The target is a quercetin dioxygenase-like cupin family protein from Bacteroidota.

Target sequence: MKKVTLITLLLCAVFITVHAQQISKAINVTKTQPKVIFKQLINTEDLKNQEVTVVVVTIAPGEVSSPHIHPIPTVGYVLEGEVEMNFNGKTHRFKKGEAFYEVPNETHKGTKNLSATKDAKLLVYFIGTKGKPFIAPAR

Starting antibody Fv, numbered sequentially along each chain: VH: QVQLQQSGAELMKPGASVKISCKATGYTFTDDDMAWVKQRPGHGLEWIGEIDPGEGYANYNEKFKGKATFTADTSSNTAYMQLSSLTSEDSAVYYCARRDILSNDLIYWGQGTTLTVSS VL: DIQMTQTTSSLSASLGDRVTISCRASQDIFRFLNWYQQKPDGTVKLLIYYTSNLHSGVPSRFSGSGSGTDYSLTISNLEQEDIATYFCQQTEQAPYTFGGGTKLEIK

Folding the sequences together gives this model.
């Protein structure tokens, strides 16, 4: 058995497994890994037990994340590249320097990197009560 | 393959301290939190808390503050839980588990470490 | 803290049967409910997350459902390897509490 055949079978299994897991896991299943770069507990007179978590998401060329929801307020900013998002039946495109807001508990069809050759990078702020989950699969 | 390998069973006397280890392989140790779970004989499971192995920040279930202390060593990809001032109530099986930092799921579990505290 | 209750502590069924295990939360957990399988040797595995999503590699005879405070795990076509204790867990807020477990035995 040539190594090329084994690698091809592995990649096919990864795509099948990744698709199933993307329905059920974080947006990083398509070989993009979210990286937490900052956490801060906020406990002020007007904001009790809130936590800000900041994540860098890298989306490989031509990749689309799986459908998901965010149960807490989510703010995004494009660090590099250009992305397409489908939110509430409308298509939106964001490029470097642009920000966006994802309304909690609405289904997102995912984020598509519009480049065929370069990574897109997003800075994502999750804002909510400490310990709440940030992501869930879409029903 | 993700694996969490825990240290072996411990037999301890009341009042002592014990340190249970959990060595992670098959993923980037700092990408997710390490959770700790207690199972007493004939009882269910209790979430003790978790540690962010990259930042060293730990969260504890209020019931276990002062009892459990979490640390992590990124050079050996090993998380630790120390239990202090042991009593018979601390006799249990203790699990480590990889916690997905986005969803809170405990996606992979160690094999468990049995602690027996007896006089 | 959110209390999780599995009122059935053990049950016995035959190979090929359909079994349903119940789990109740003391307050709405917004479907943030996981199921775990603990084998007799102590091995624990995630089965189902977010109420109804199968973890990778879990046989399709396992399914989950529920909303609000009431959730269930269903195992269809029971097999010998399904001898285990099944735990629910809420993941909505810390402390992430577990049910008391339901031990499944096959006649």
């Amino acid at each position: 058995m040539k190594k090329v055949t084994l690698i091809t079978l592995l990649l096919c299994a990864v795509f099948i497994t990744v698709h199933a897991q993307q329905i059920s896991k974080a947006i990083n299943v398509t070989k993009t890994q979210p990286k937490v770069i900052f956490k801060q507990l906020i406990n002020t007179e007007d904001l009790k037990n809130q936590e800000v978590t900041v994540v860098v998401v890298t989306i490989a060329p031509g990749e689309v994340s799986s459908p998901h929801i965010h149960p807490i307020p989510t703010v995004g900013y494009v660090l590099e590249g250009e992305v397409e998002m489908n939110f509430n039946g409308k298509t939106h495109r964001f490029k470097k320097g642009e920000a966006f807001y994802e309304v909690p508990n609405e289904t997102h069809k995912g984020t598509k990197n519009l480049s065929a050759t370069k990574d897109a990078k997003l800075l994502v702020y999750f804002i909510g009560t400490k310990g709440k989950p940030f992501i869930a699969p879409a029903r | 393959q993700v694996q969490l390998q825990q240290s072996g069973a411990e037999l301890m006397k009341p009042g002592a301290s014990v340190k249970i280890s959990c060595k992670a392989t098959g993923y980037t140790f700092t990408d997710d939190d390490m959770a700790w779970v207690k199972q007493r004989p004939g009882h269910g499971l209790e979430w003790i808390g978790e540690i962010d192995p990259g930042e060293g920040y730990a969260n504890y279930n209020e019931k276990f503050k002062g009892k459990a202390t979490f640390t992590a060593d990124t050079s050996s990809n090993t998380a630790y839980m120390q239990l202090s001032s042991l009593t018979s109530e601390d006799s249990a099986v203790y699990y480590c588990a990889r916690r997905d930092i986005l969803s809170n799921d405990l996606i992979y579990w160690g094999q468990g470490t049995t602690l027996t505290v007896s006089s | 803290d959110i209390q999780m209750t599995q009122t059935t502590s053990s049950l016995s069924a035959s190979l090929g049967d359909r079994v349903t295990i119940s789990c109740r939360a003391s307050q709405d957990i917004f479907r943030f409910l996981n199921w775990y399988q603990q084998k007799p040797d102590g091995t624990v595995k995630l089965l189902i997350y977010y109420t109804s999503n199968l973890h990778s590699g879990v046989p399709s005879r396992f399914s989950g459902s529920g909303s609000g405070t009431d959730y269930s795990l269903t195992i269809s076509n029971l097999e010998q390897e399904d001898i285990a204790t099944y735990f629910c867990q809420q993941t909505e807020q810390a402390p992430y509490t577990f049910g008391g477990g339901t031990k499944l035995e096959i006649k």

All structures and outcomes described here were computed, and none was measured experimentally.

The first candidate, VL Y50P, ranked far worse than the starting design. The tyrosine, in CDR-L2, had lain against target A136 and P137, and the mutant could not be placed reliably on the target. Proline removes the broad aromatic face and restricts the backbone, and either change may have unsettled the contact.

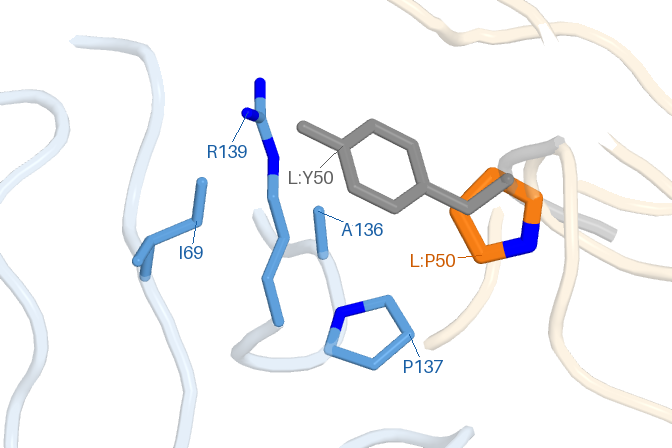
VL Y50P is overlaid on the earlier pose near target A136 and P137, with the old side chain gray, the new one orange and the target blue. The close-ups each come from a single predicted structure, whose polar contacts are dashed; only those that persist from model to model count as bonds in the text.

VH I107D with VL H55F/E92V was also predicted to be severely damaging, and no dependable complex emerged. VH I107 and VL H55 had made no steady contact, whereas VL E92 in CDR-L3 had formed a salt bridge with target K132. Valine cannot keep that pairing, although the other mutations may have shared the blame.

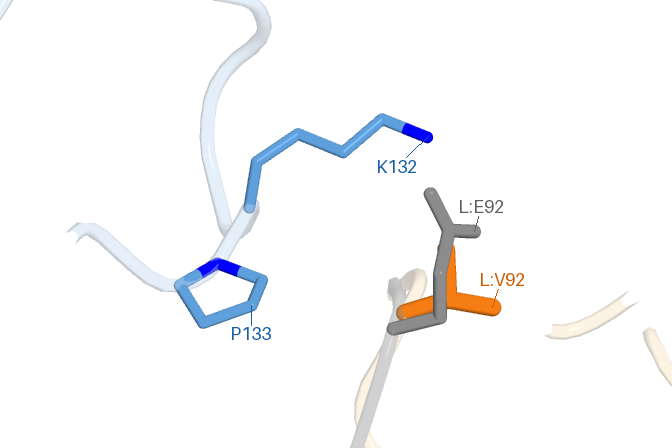
VL E92V is overlaid on the earlier pose beside target K132 and P133.

VH L102F was predicted to improve binding and became the current lead. The CDR-H3 leucine had rested on target F134 and made backbone hydrogen bonds with F134 and I135. Phenylalanine kept these and, in a shifted pose, also reached target L11, V55 and F126, probably filling a hydrophobic pocket more completely. The shift also separated VH R99 from the like-charged target K39 and ended the packing of VL R31 on target R139.

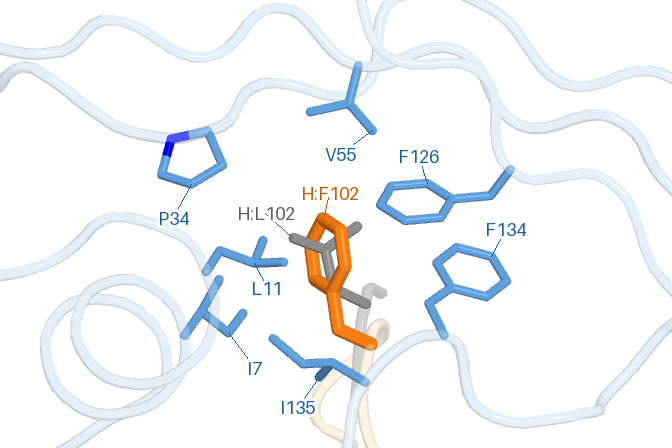
VH L102F is shown among target L11, V55, F126, F134 and I135.

VH D52Y ranked far below the current lead. The CDR-H2 aspartate had formed a salt bridge with target K39, and with tyrosine the docking became uncertain. A bulky, neutral ring was presumably a poor substitute for a carboxylate facing a lysine.

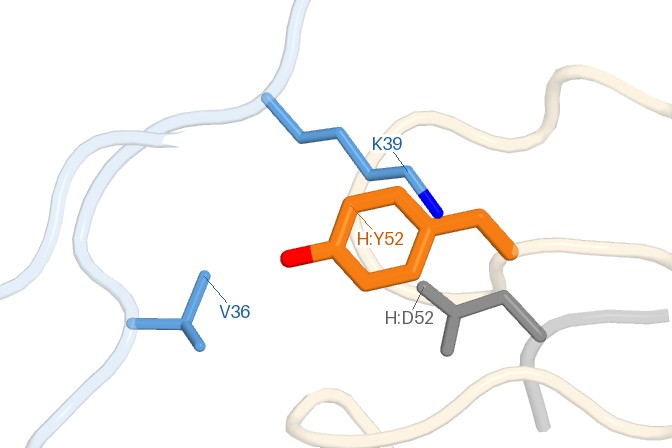
VH D52Y is shown with target V36 and K39.

The combination VH D52Y/A58T was expected to hurt, though less severely. The salt bridge was gone, and in an altered pose VH Y52 only grazed target V36, while VH Y57 settled against target K39. Neither residue at VH 58 touched the target steadily, so the contacts left its softening effect unexplained.

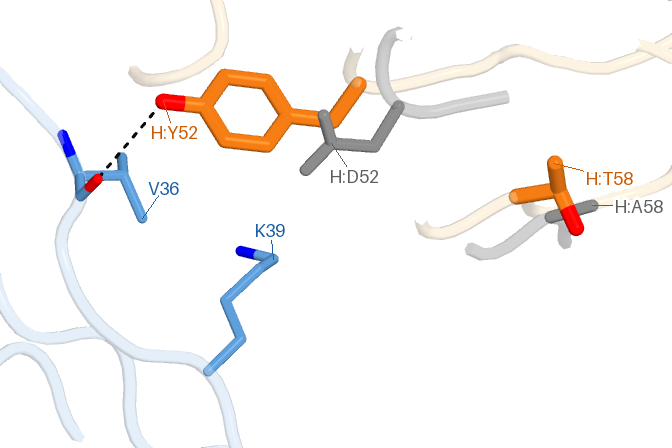
VH D52Y/A58T is shown near target V36 and K39.

VH E55F/A58T ranked better and took over as the current lead, retaining VH F102. The glutamate had lacked a steady partner, but phenylalanine spread across the target strand at V36, I37, F38 and K39. VH T58 merely brushed target K130. As the pose adjusted, VH D33 gained a salt bridge with target K39, and VH Y57 packed on that lysine and hydrogen-bonded to its backbone. Covering the nonpolar strand was the likeliest benefit, although VH E55F was never tested alone.

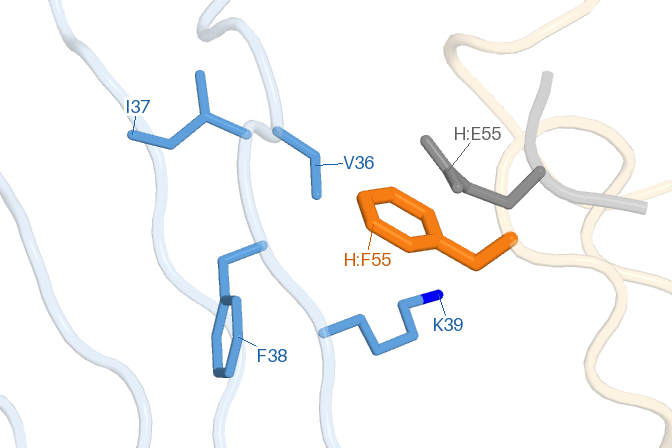
VH E55F is shown with target V36, I37, F38 and K39.

VH D52Y/I101F/S103T was predicted to impair binding greatly and gave no credible binding mode. It removed the salt bridge from VH D52 to target K39 and altered two CDR-H3 residues: I101, which had packed on target V36, and S103, which had skimmed target P133 and I135. Their separate effects could not be resolved.

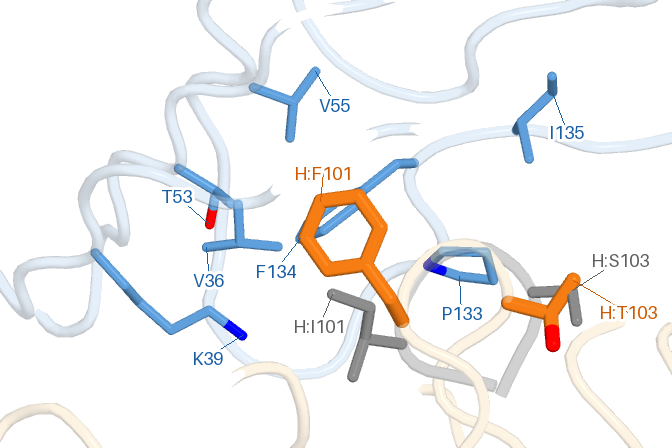
VH I101F/S103T is shown with target V36, K39, P133, F134 and I135.

Pairing VH S103M with VL Y50V ranked much worse, again without a well-defined complex. Methionine put a long side chain where serine had scarcely met target P133 and I135, and valine removed the ring lying on target A136 and P137. Together with VL Y50P, this suggested that the ring mattered, though crowding by methionine was also possible.

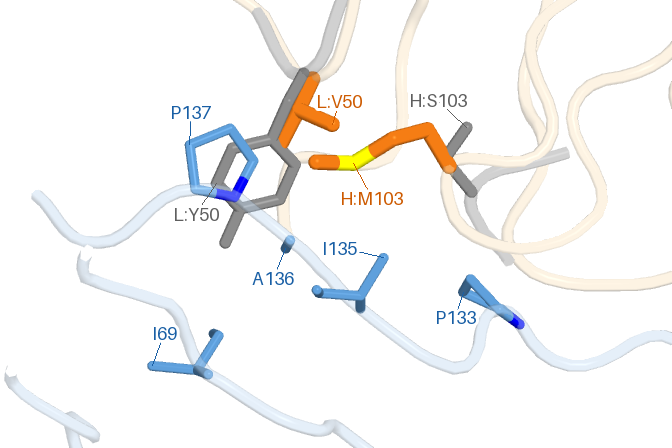
VH S103M and VL Y50V are overlaid on the earlier pose near target P133, I135, A136 and P137.

VH D52Y/S103T was predicted to be highly damaging, and its position on the target remained unresolved. Threonine was a modest change at a marginal contact with target P133 and I135, so suspicion fell mainly on the lost salt bridge to target K39.

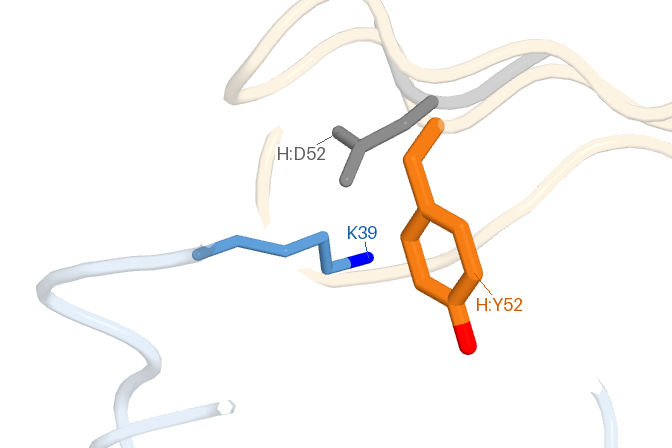
VH D52Y is overlaid on the earlier pose beside target K39.

VH D52Y/I101F with VL A94S likewise ranked far worse and yielded no trustworthy pose. VL A94 in CDR-L3 had made no steady contact. The VH mutations, which removed the charge partner of target K39 and added bulk beside target V36, were the more plausible causes.

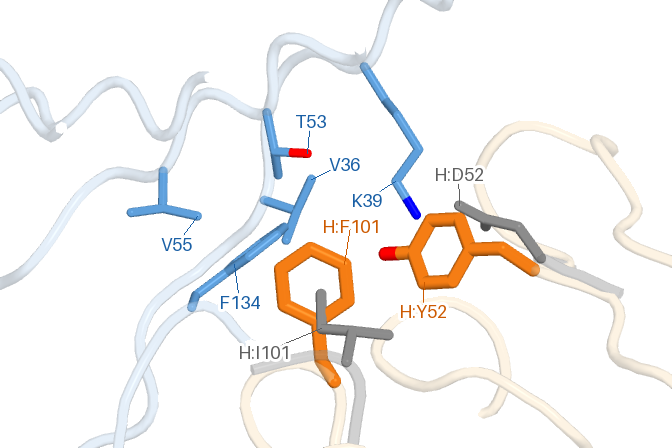
VH D52Y/I101F is overlaid on the earlier pose near target V36, K39, T53 and F134.

On its own, VH I101F was expected to hurt considerably. Isoleucine had packed on target V36, while phenylalanine reached K39, T53 and F134 as well, and the pose moved. The ring may have disturbed the surrounding fit, but the contacts did not reveal how. Touching more of the target did not guarantee a better design.

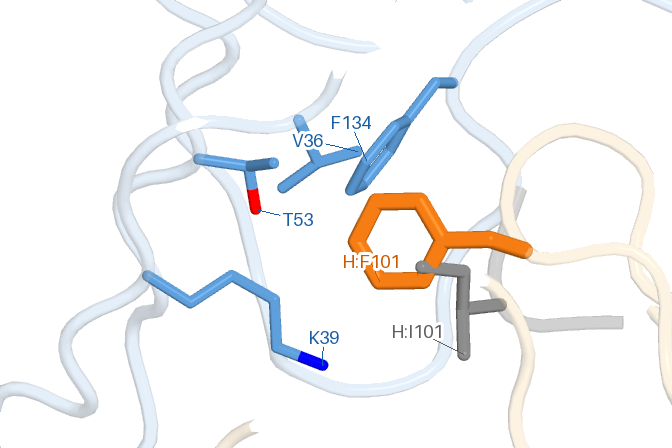
VH I101F is shown among target V36, K39, T53 and F134.

VH Y57D/S103T with VL A94S was predicted to be advantageous, and all three mutations entered the current lead. VH D57 exchanged the tyrosine's packing and backbone hydrogen bond at target K39 for salt bridges with both K39 and K130, despite lying near the like-charged target E51. VH T103 still only skimmed target P133 and I135, and VL S94 lightly touched target G131. In the shifted pose, VH D33 lost its salt bridge and VH N104 its packing on target P133. A carboxylate between lysines offered the simplest explanation, but no candidate isolated it.

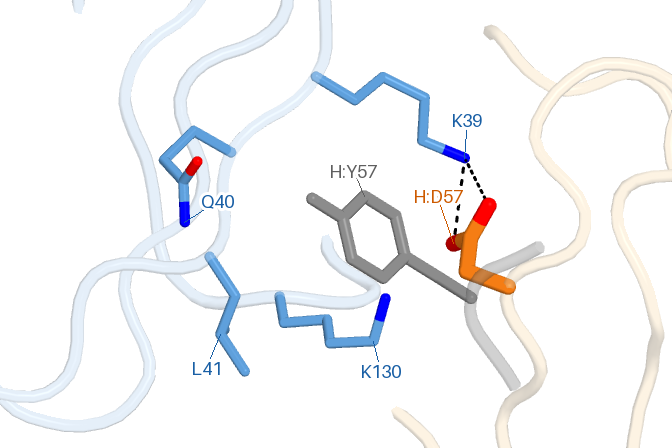
VH Y57D is shown with target K39, Q40, L41 and K130.

In this background, VH I101F was predicted to be tolerated, ranking about level with the current lead, and was not adopted. Isoleucine now only grazed target V36 and F134, whereas the ring again packed on V36, K39, T53 and F134. VH N104 regained target P133, and VH N59 lost its packing on target K130. The pose held this time, suggesting that the cost of the ring depended on its surroundings.

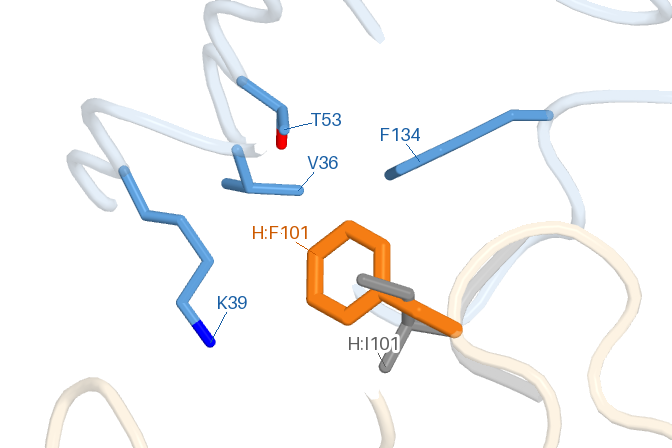
VH I101F is shown with target V36, K39, T53 and F134.

VH D52Y, applied to the same lead, ranked worse. Tyrosine packed on target V36 and K39 in place of the salt bridge. The pose shifted, and VH D57 gained packing on target K39 but lost its salt bridge to K130, while VH N104 recovered target P133. The added packing apparently could not compensate for the lost charge pairing.

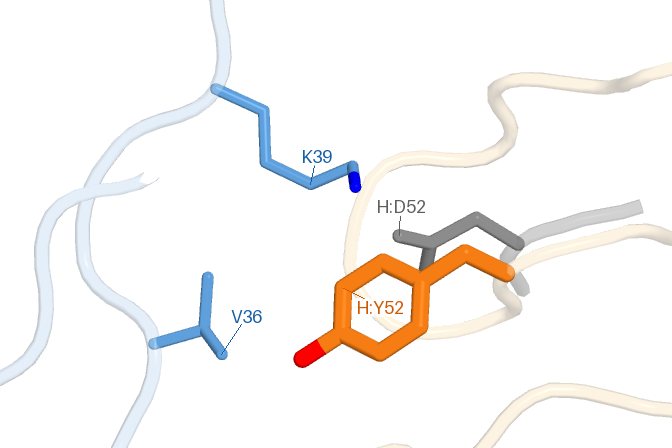
VH D52Y is shown beside target V36 and K39.

The best design overall carried VH E55F/Y57D/A58T/L102F/S103T and VL A94S. It ranked far above the starting design, and its interface was predicted with confidence.

Final sequence: VH: QVQLQQSGAELMKPGASVKISCKATGYTFTDDDMAWVKQRPGHGLEWIGEIDPGFGDTNYNEKFKGKATFTADTSSNTAYMQLSSLTSEDSAVYYCARRDIFTNDLIYWGQGTTLTVSS VL: DIQMTQTTSSLSASLGDRVTISCRASQDIFRFLNWYQQKPDGTVKLLIYYTSNLHSGVPSRFSGSGSGTDYSLTISNLEQEDIATYFCQQTEQSPYTFGGGTKLEIK

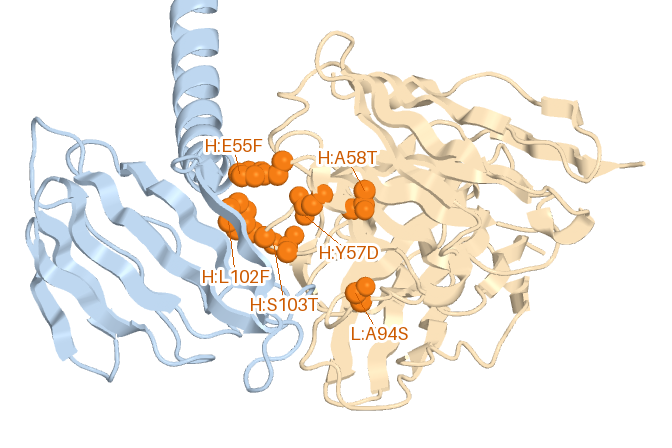
The whole final complex is shown with the target pale blue, the binder pale orange and the side chains that differ from the start as orange spheres.

For this target, the predictions favored acidic side chains facing the lysines: VH D52 at K39, VH D57 between K39 and K130, and VL E92 at K132. They also favored aromatic rings on nonpolar surfaces. VH F102 sat among target P34, V55, F126, F134 and I135 while keeping its backbone hydrogen bonds, and VH F55 covered the strand from V36 to K39. VL F32 met target P71, P133 and A136, and VL Y49 and Y50 gathered around target P137. The polar side chains of VH N104 and VL Y96 held the backbone of target G131.

The predictions disfavored tyrosine at VH 52 in every background tried, as well as both candidates that gave up the ring at VL 50. Phenylalanine at VH 101 was neutral at best. Added bulk was expected to help where it covered available nonpolar surface, and was best avoided where it displaced a salt bridge.